# Substitutions in a minibinder against a thioredoxin domain

The target is a thioredoxin domain-containing protein from Burkholderiales, possibly one domain of a larger chain.

Target sequence: MPHMQSLTLDSTTRDAVAAAVHGDGWTVACLCAAWCGTCATYRATFDELALRHPDKQFVWIDIEDQADLVGDLDVDNFPTLLLQRGDTVAFFGTMVPDGGVADRLIQAQAEQGDDELARLAQSSAERRDWQEECNLRVLLGAPD

Its binding site comprises a strand (Phe91 to Thr94), a loop (Met95 to Asp98) and a helix bearing Val101, Arg104, Leu105 and Ala108, with Leu120 and Arg127 nearby. A 72-residue minibinder meets this surface with its second and third helices.

Starting binder: PSYERIEELIEEAGQELADYMEEQGVPEEQKEMLYGIFLQLAQAFADYAGDDEEELQELLQILVDSFKQAAQ

Predicted structure:
Amino acid sequence: MPHMQSLTLDSTTRDAVAAAVHGDGWTVACLCAAWCGTCATYRATFDELALRHPDKQFVWIDIEDQADLVGDLDVDNFPTLLLQRGDTVAFFGTMVPDGGVADRLIQAQAEQGDDELARLAQSSAERRDWQEECNLRVLLGAPD
Amino acid sequence: PSYERIEELIEEAGQELADYMEEQGVPEEQKEMLYGIFLQLAQAFADYAGDDEEELQELLQILVDSFKQAAQ
């Protein structure tokens, strides 16, 4: 298992993030924007979560600053959490600033087997849309 | 629990949050936003809990408590 600290997505870290999401582990991404005050406060909570989940790659993405890398994501509110393992986006939704909810959600998803994650990914129109619109493998492409 | 029972549990927890937000005078737009986020997370926890109704109730209480704090 890689020992990961949180990464901030930019042109210099793009290959590391792409490699992580194309690997075998979980990626936990937080989608934010620089103008979002709640996001600035949440960054410390997010980095602390990363320390509690050293087997997972945490990624901070300013979706406005990094639009060249992730495209035009349709995010209603900030912060938004994206949980991905392999080709499966297991969660994509707005998160409250409380780190306990995020921690429990991450744990719950990580305890699911791959077959169950895949089944759930197809279980609703919304979840199917996540696989096409919010999939970091698709958005970032292959690592160089 | 049946799909109907899961919906009941989520609705009951959601009603507790809605009542709290009304009592605190939370603006309507913020109430709608927080309730929408609550429902999405509640469904994710219900998918995880599966047949374990007691675990779902515990997870829903964690959500309600967190959202009440966020509404303050």

All structures and binding effects described here come from computational prediction, not from experiment. Each mutant is compared with the parent sequence, the best design up to that point, and its substitutions are carried forward only where stated.

## 1. Asp47Gly

Asp47Gly, in binder helix 2, is predicted to weaken binding. The aspartate rests against target Leu120 and forms a salt bridge with target Arg127, and glycine keeps neither contact. New hydrogen bonds from binder Tyr48 apparently fail to compensate.

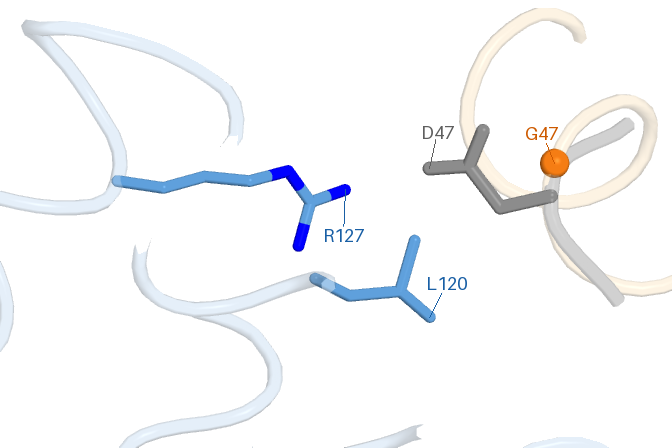
Asp47Gly, with the old side chain in gray, the new in orange, and target Leu120 and Arg127 in blue. The close-ups each come from a single predicted structure, whose polar contacts are dashed; only those that persist from model to model count as bonds in the text.

## 2. Phe45Leu

Predicted binding is weaker with Phe45Leu in helix 2. The phenylalanine lies against target Arg104 and Leu105, whereas leucine cannot be placed reliably. The smaller side chain probably covers this part of the target helix less well.

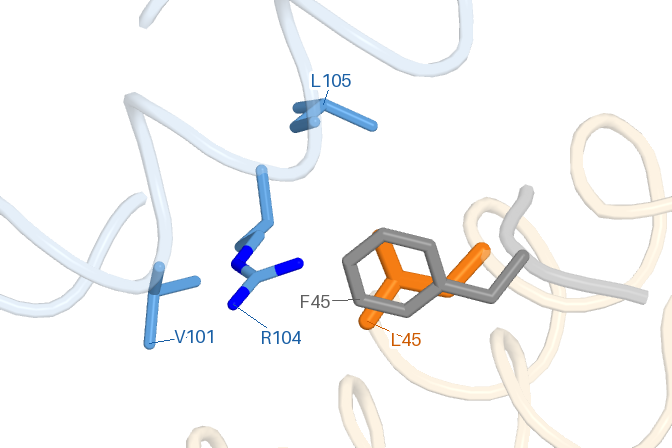
Phe45Leu beside target Val101, Arg104 and Leu105.

## 3. Gln40Asn

Gln40Asn, in helix 2, is predicted to be advantageous and enters the parent sequence. Glutamine contacts target Phe91 and hydrogen-bonds to the backbone of target Phe92, while the shorter asparagine only grazes that strand. These contacts do not explain the gain.

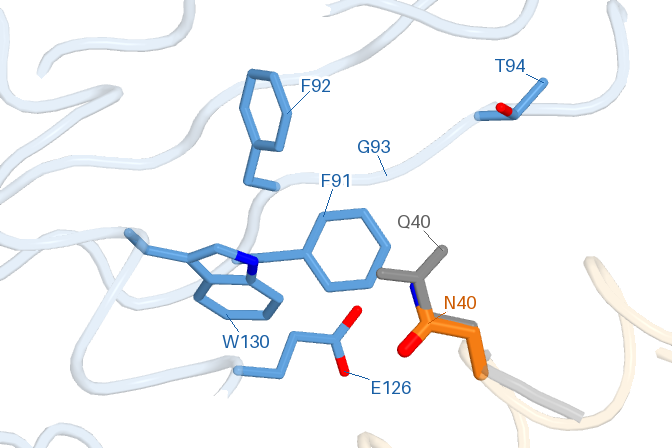
Gln40Asn with target Phe91 to Thr94, Glu126 and Trp130.

## 4. Ile62Arg

Ile62Arg, in helix 3, is predicted to be severely damaging. Isoleucine has no stable target contact here, and arginine reaches target Gly100 without forming a salt bridge. An unpaired charge at the interface may account for the cost.

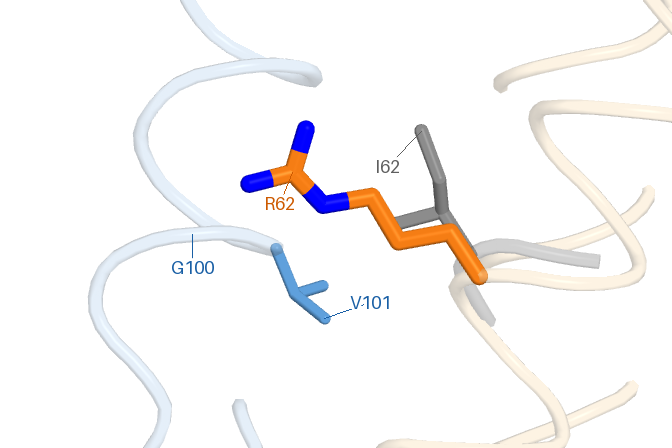
Ile62Arg near target Gly100 and Val101.

## 5. Leu41Phe, Ala44Met and Leu63Lys

Combining Leu41Phe, Ala44Met and Leu63Lys makes predicted binding much weaker. In the parent sequence, Leu41 meets target Phe91 and Met95, Ala44 meets target Phe91, and Leu63 meets target Val101. None of the replacements has a reliable modelled position. Crowding and a buried charge are both plausible, but their effects cannot be separated.

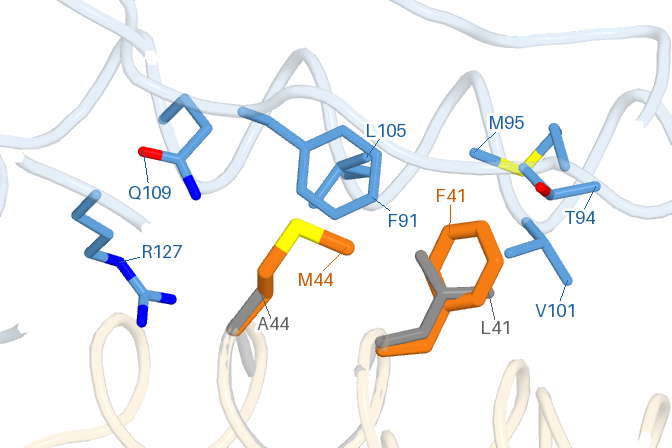
Leu41Phe and Ala44Met superimposed on the parent's pose, with target residues including Phe91 and Met95.

## 6. Tyr48Arg, Ser66Asp and Ala70Pro

Together, Tyr48Arg, Ser66Asp and Ala70Pro are predicted to weaken binding greatly. Binder Tyr48 contacts target Ala108, Glu111 and Gln112, binder Ser66 touches target Asp98, and binder Ala70 brushes target Val96. The new residues cannot be located with confidence. Aspartate could repel target Asp98 and proline could disturb helix 3, although neither is tested alone.

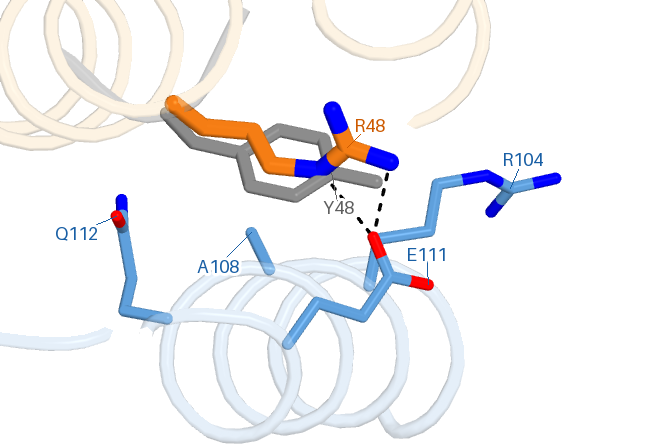
Tyr48Arg with target Arg104, Ala108, Glu111 and Gln112.

## 7. Ala13Met, Leu41Asn and Tyr48Val

The mutant carrying Ala13Met, Leu41Asn and Tyr48Val has weaker predicted binding. Position 13, in helix 1, makes no lasting target contact either way. Binder Asn41 gives up target Phe91 but hydrogen-bonds to the target backbone at Thr94 and Val96. Binder Val48 contacts target Ala108 and Gln109, losing the hydrogen bond to Glu111. Reduced nonpolar packing at position 41 is one possible cause.

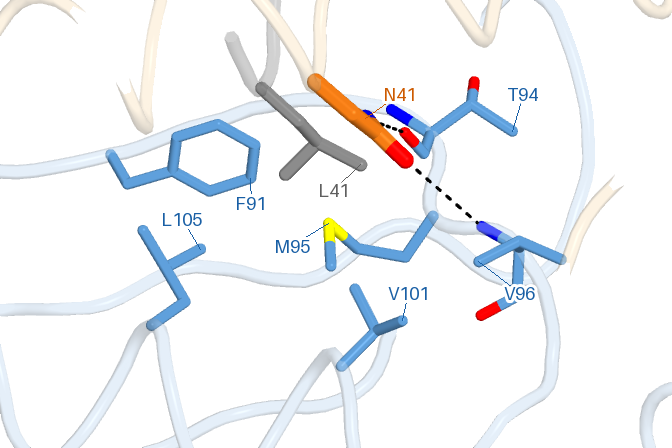
Leu41Asn among target residues including Phe91, Thr94, Met95 and Val96.

## 8. Leu41Lys, Phe45Lys and Leu59Gln

Predicted binding is far weaker with Leu41Lys, Phe45Lys and Leu59Gln. The original side chains cover target Phe91, Met95, Arg104 and Leu105, and the placement of their replacements is uncertain. Lysines are probably costly to bury on this largely nonpolar surface, especially beside a positive arginine.

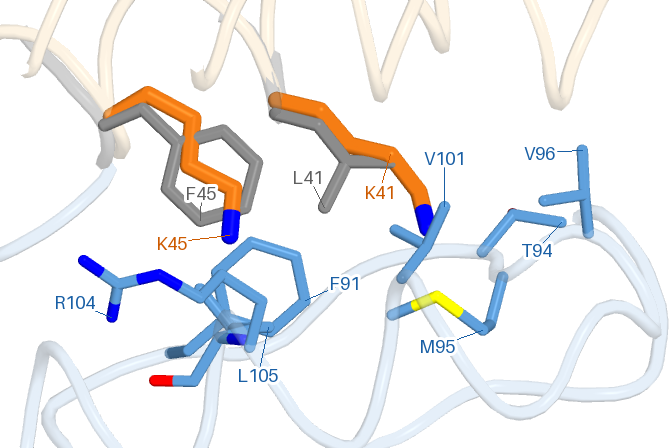
Leu41Lys and Phe45Lys superimposed on the parent's pose, with target residues including Phe91, Met95 and Arg104.

## 9. Leu41Ser

Leu41Ser is predicted to be highly damaging. Leucine extends from helix 2 to target Phe91 and Met95, whereas serine has no dependable modelled position. This single substitution suggests that a small polar group cannot stand in for leucine's hydrophobic bulk.

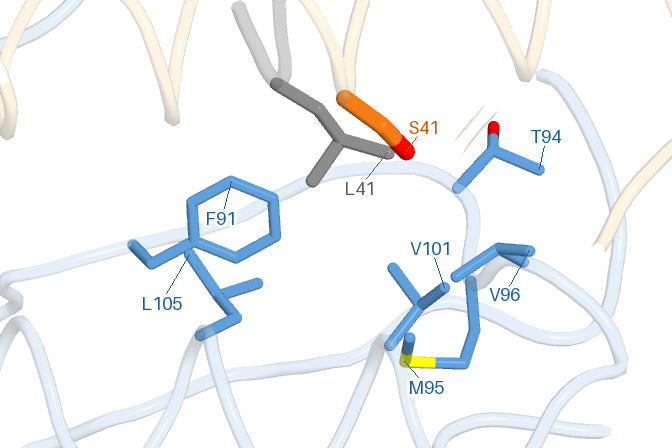
Leu41Ser with target residues including Phe91, Met95 and Val101.

## 10. Tyr48Phe

Tyr48Phe, in helix 2, is predicted to weaken binding. Removing the hydroxyl eliminates the hydrogen bond to target Glu111. The ring still meets target Ala108 and Gln112, and a backbone hydrogen bond to Gln112 appears. A bulky ring may suit this partly polar spot only when it carries a polar tip.

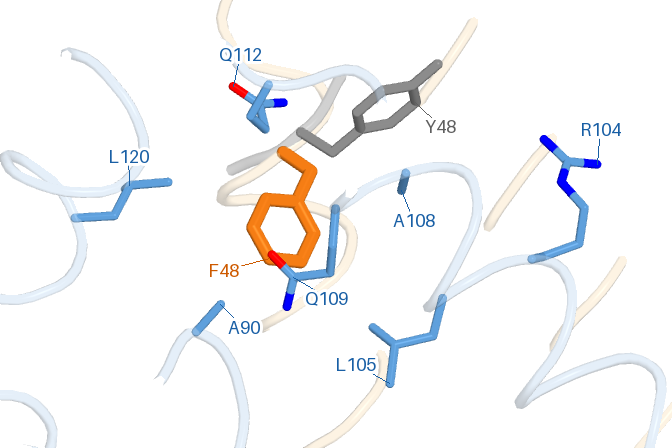
Tyr48Phe with target residues including Ala108, Gln109 and Gln112.

## 11. Phe45Val

With Phe45Val, predicted binding is much weaker. The ring that covers target Arg104 and Leu105 gives way to a short side chain of uncertain placement. Since leucine also fares poorly, a broad aromatic surface seems to matter here.

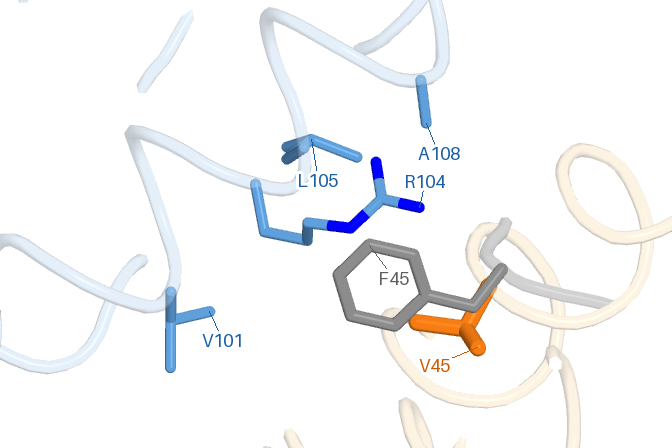
Phe45Val superimposed on the parent's pose, beside target Val101, Arg104, Leu105 and Ala108.

## 12. Ser66Tyr

Ser66Tyr, in helix 3, is predicted to weaken binding sharply. Serine sits against target Asp98, but tyrosine lies on target Gly100 and Val101 instead. The large ring may keep the helix from settling close to the target loop.

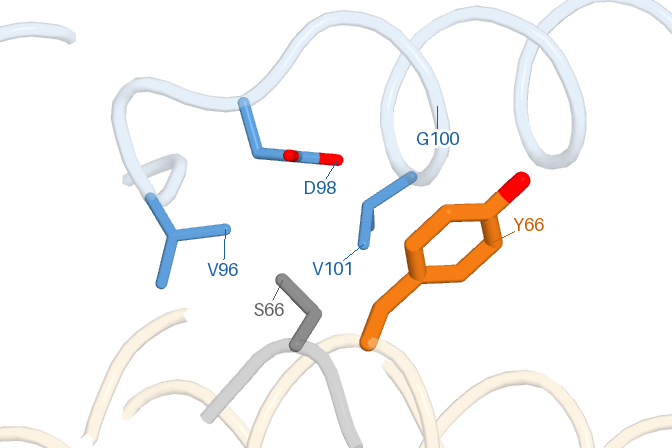
Ser66Tyr with target Val96, Asp98, Gly100 and Val101.

## 13. Leu59Met

Leu59Met, in helix 3, is predicted to strengthen binding and is retained. Both side chains lean on target Arg104. Elsewhere, binder Phe45 gains target Val101, and binder Tyr48 exchanges target Glu111 for Gln109 and the backbone of Ala90. Flexible methionine may let neighboring residues fit better.

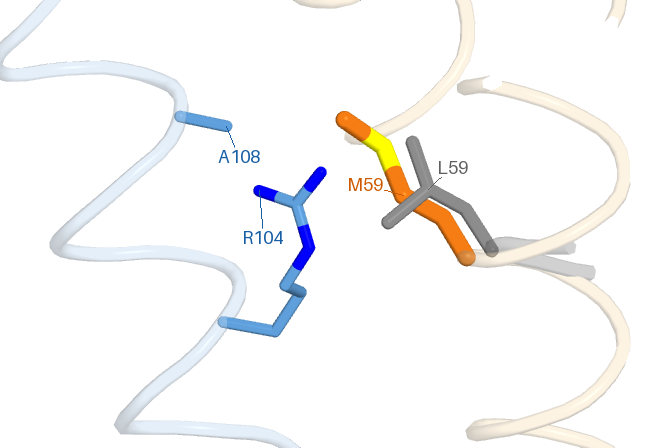
Leu59Met beside target Arg104 and Ala108.

## 14. Leu63Thr

Leu63Thr, in helix 3, is predicted to be damaging. Leucine packs against target Val101, which threonine scarcely reaches. A side chain that is both shorter and more polar is probably a poor partner for this hydrophobic residue.

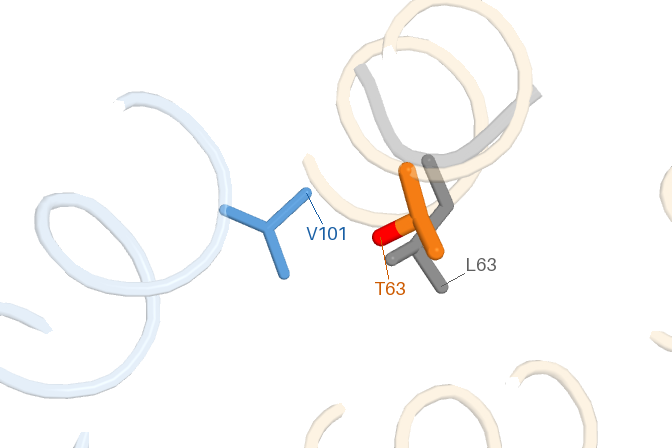
Leu63Thr beside target Val101.

## 15. Tyr48Val

Predicted binding is stronger with Tyr48Val, which joins the parent sequence. Valine sheds the tyrosine's contacts with target Ala90, Leu105 and Leu120, but keeps Ala108, Gln109 and a backbone hydrogen bond to Gln112. A compact group may fit the target helix more easily. This hints that valine is not the liability in mutant 7, although the parent differs.

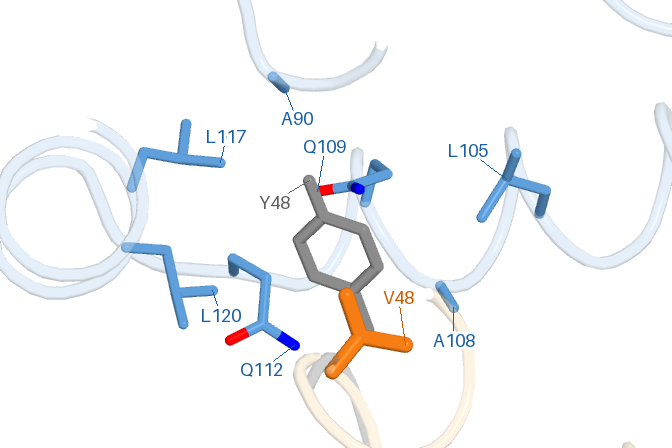
Tyr48Val with target residues including Ala108, Gln109 and Gln112.

## 16. Glu12Asp, Phe45Leu and Leu63Val

The combination of Glu12Asp, Phe45Leu and Leu63Val is predicted to be severely damaging. Position 12, in helix 1, has no stable target contact. Of target Val101, Arg104 and Leu105, binder Leu45 keeps only the last, while binder Val63 just skims Val101. Binder Glu58 and Ile62 also lose target Arg104. Mutant 2 suggests that losing the ring contributes.

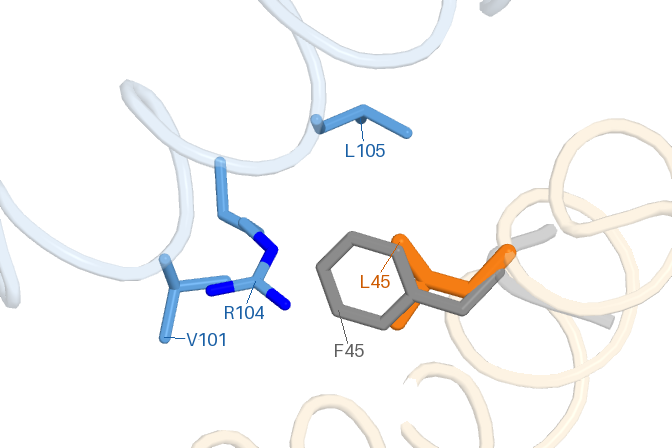
Phe45Leu with target Val101, Arg104 and Leu105.

## 17. Leu41Met, Val48Leu and Ser66Thr

Leu41Met, Val48Leu and Ser66Thr are predicted to be tolerated together, with binding about unchanged, so the parent sequence stands. Methionine still covers target Phe91 and Met95, and leucine still meets target Ala108 and Gln109. Threonine touches target Asp98 and Val101 but lacks serine's hydrogen bond. These conservative substitutions seem to preserve the main packing, though opposing effects could cancel.

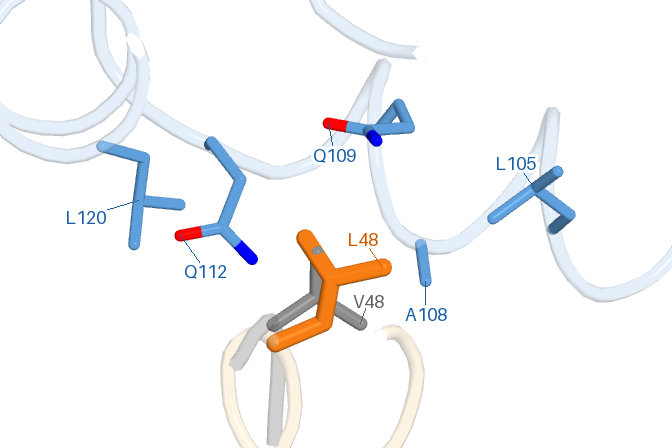
Val48Leu with target Leu105, Ala108, Gln109, Gln112 and Leu120.

## 18. Ala49Leu, Ile62Arg and Ala70Met

Ala49Leu, Ile62Arg and Ala70Met are jointly predicted to strengthen binding, and all are carried forward. Neither alanine has a lasting target contact, but binder Leu49 lightly touches target Arg104 and Ala108, and binder Met70 covers target Val96 and Pro97. Position 62 gives up target Arg104, contacts Gly100 and Val101, and forms a salt bridge with target Asp98. That pairing, absent in mutant 4, may explain the contrast, but no single substitution can be credited.

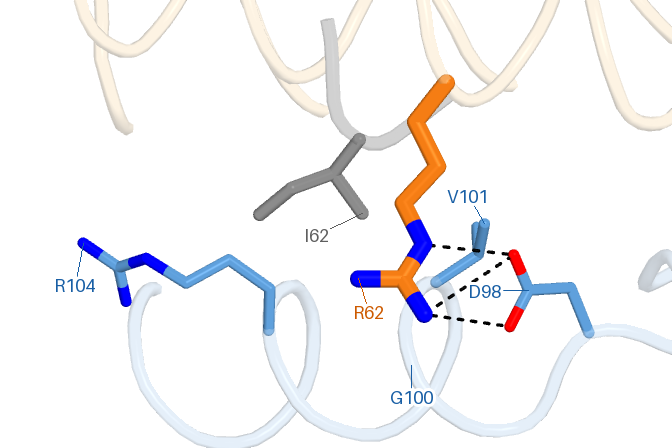
Ile62Arg with target Asp98, Gly100, Val101 and Arg104.

## 19. Gln43Ala, Leu63Val and Phe67Ala

The set Gln43Ala, Leu63Val and Phe67Ala is predicted to be advantageous and is kept. Position 43 only grazes target Arg127 before and after. Valine maintains contact with target Val101, while alanine at 67 nearly loses target Val96. Binder Leu41 now reaches that residue, and binder Ser66 hydrogen-bonds to the backbone of target Asp98. Smaller side chains may let the binder settle against the loop, though their separate roles are unresolved.

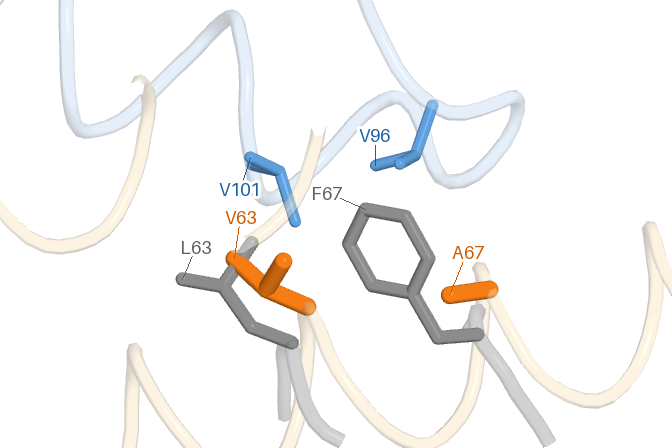
Leu63Val and Phe67Ala beside target Val96 and Val101.

## What the target asks of a binder

Mutant 19 ranks highest in the series, with far stronger predicted binding than the starting binder and a confidently modelled interface. It carries Gln40Asn, Gln43Ala, Tyr48Val, Ala49Leu, Leu59Met, Ile62Arg, Leu63Val, Phe67Ala and Ala70Met.

Final binder: PSYERIEELIEEAGQELADYMEEQGVPEEQKEMLYGIFLNLAAAFADVLGDDEEELQEMLQRVVDSAKQMAQ

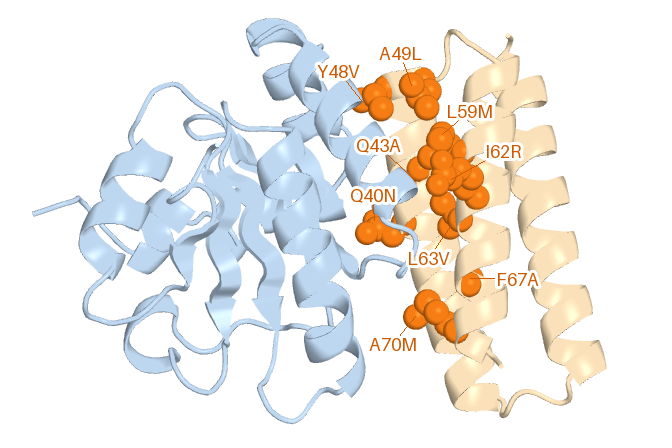
The final complex, with the target in pale blue, the binder in pale orange and the substituted side chains as orange spheres.

The predictions favor a hydrophobic center on binder helix 2: leucine, or perhaps methionine, at 41 against target Phe91 and Met95, phenylalanine at 45 across target Val101, Arg104 and Leu105, and compact valine at 48 against target Ala108. On helix 3, they favor methionine at 59, a nonpolar residue at 63 and a small one at 66. Methionine at 70, over target Val96 and Pro97, is supported only in combination.

Polar contacts border this center in the final model. Binder Asn40 and Ser66 hydrogen-bond to the target backbone, while binder Asp47, Glu55 and Arg62 pair with target Arg127, Arg104 and Asp98, respectively.

The predictions disfavor polar residues at binder positions 41 and 63, smaller residues at 45, glycine at 47, a bulky ring at 66, and an arginine at 62 that finds no acidic partner.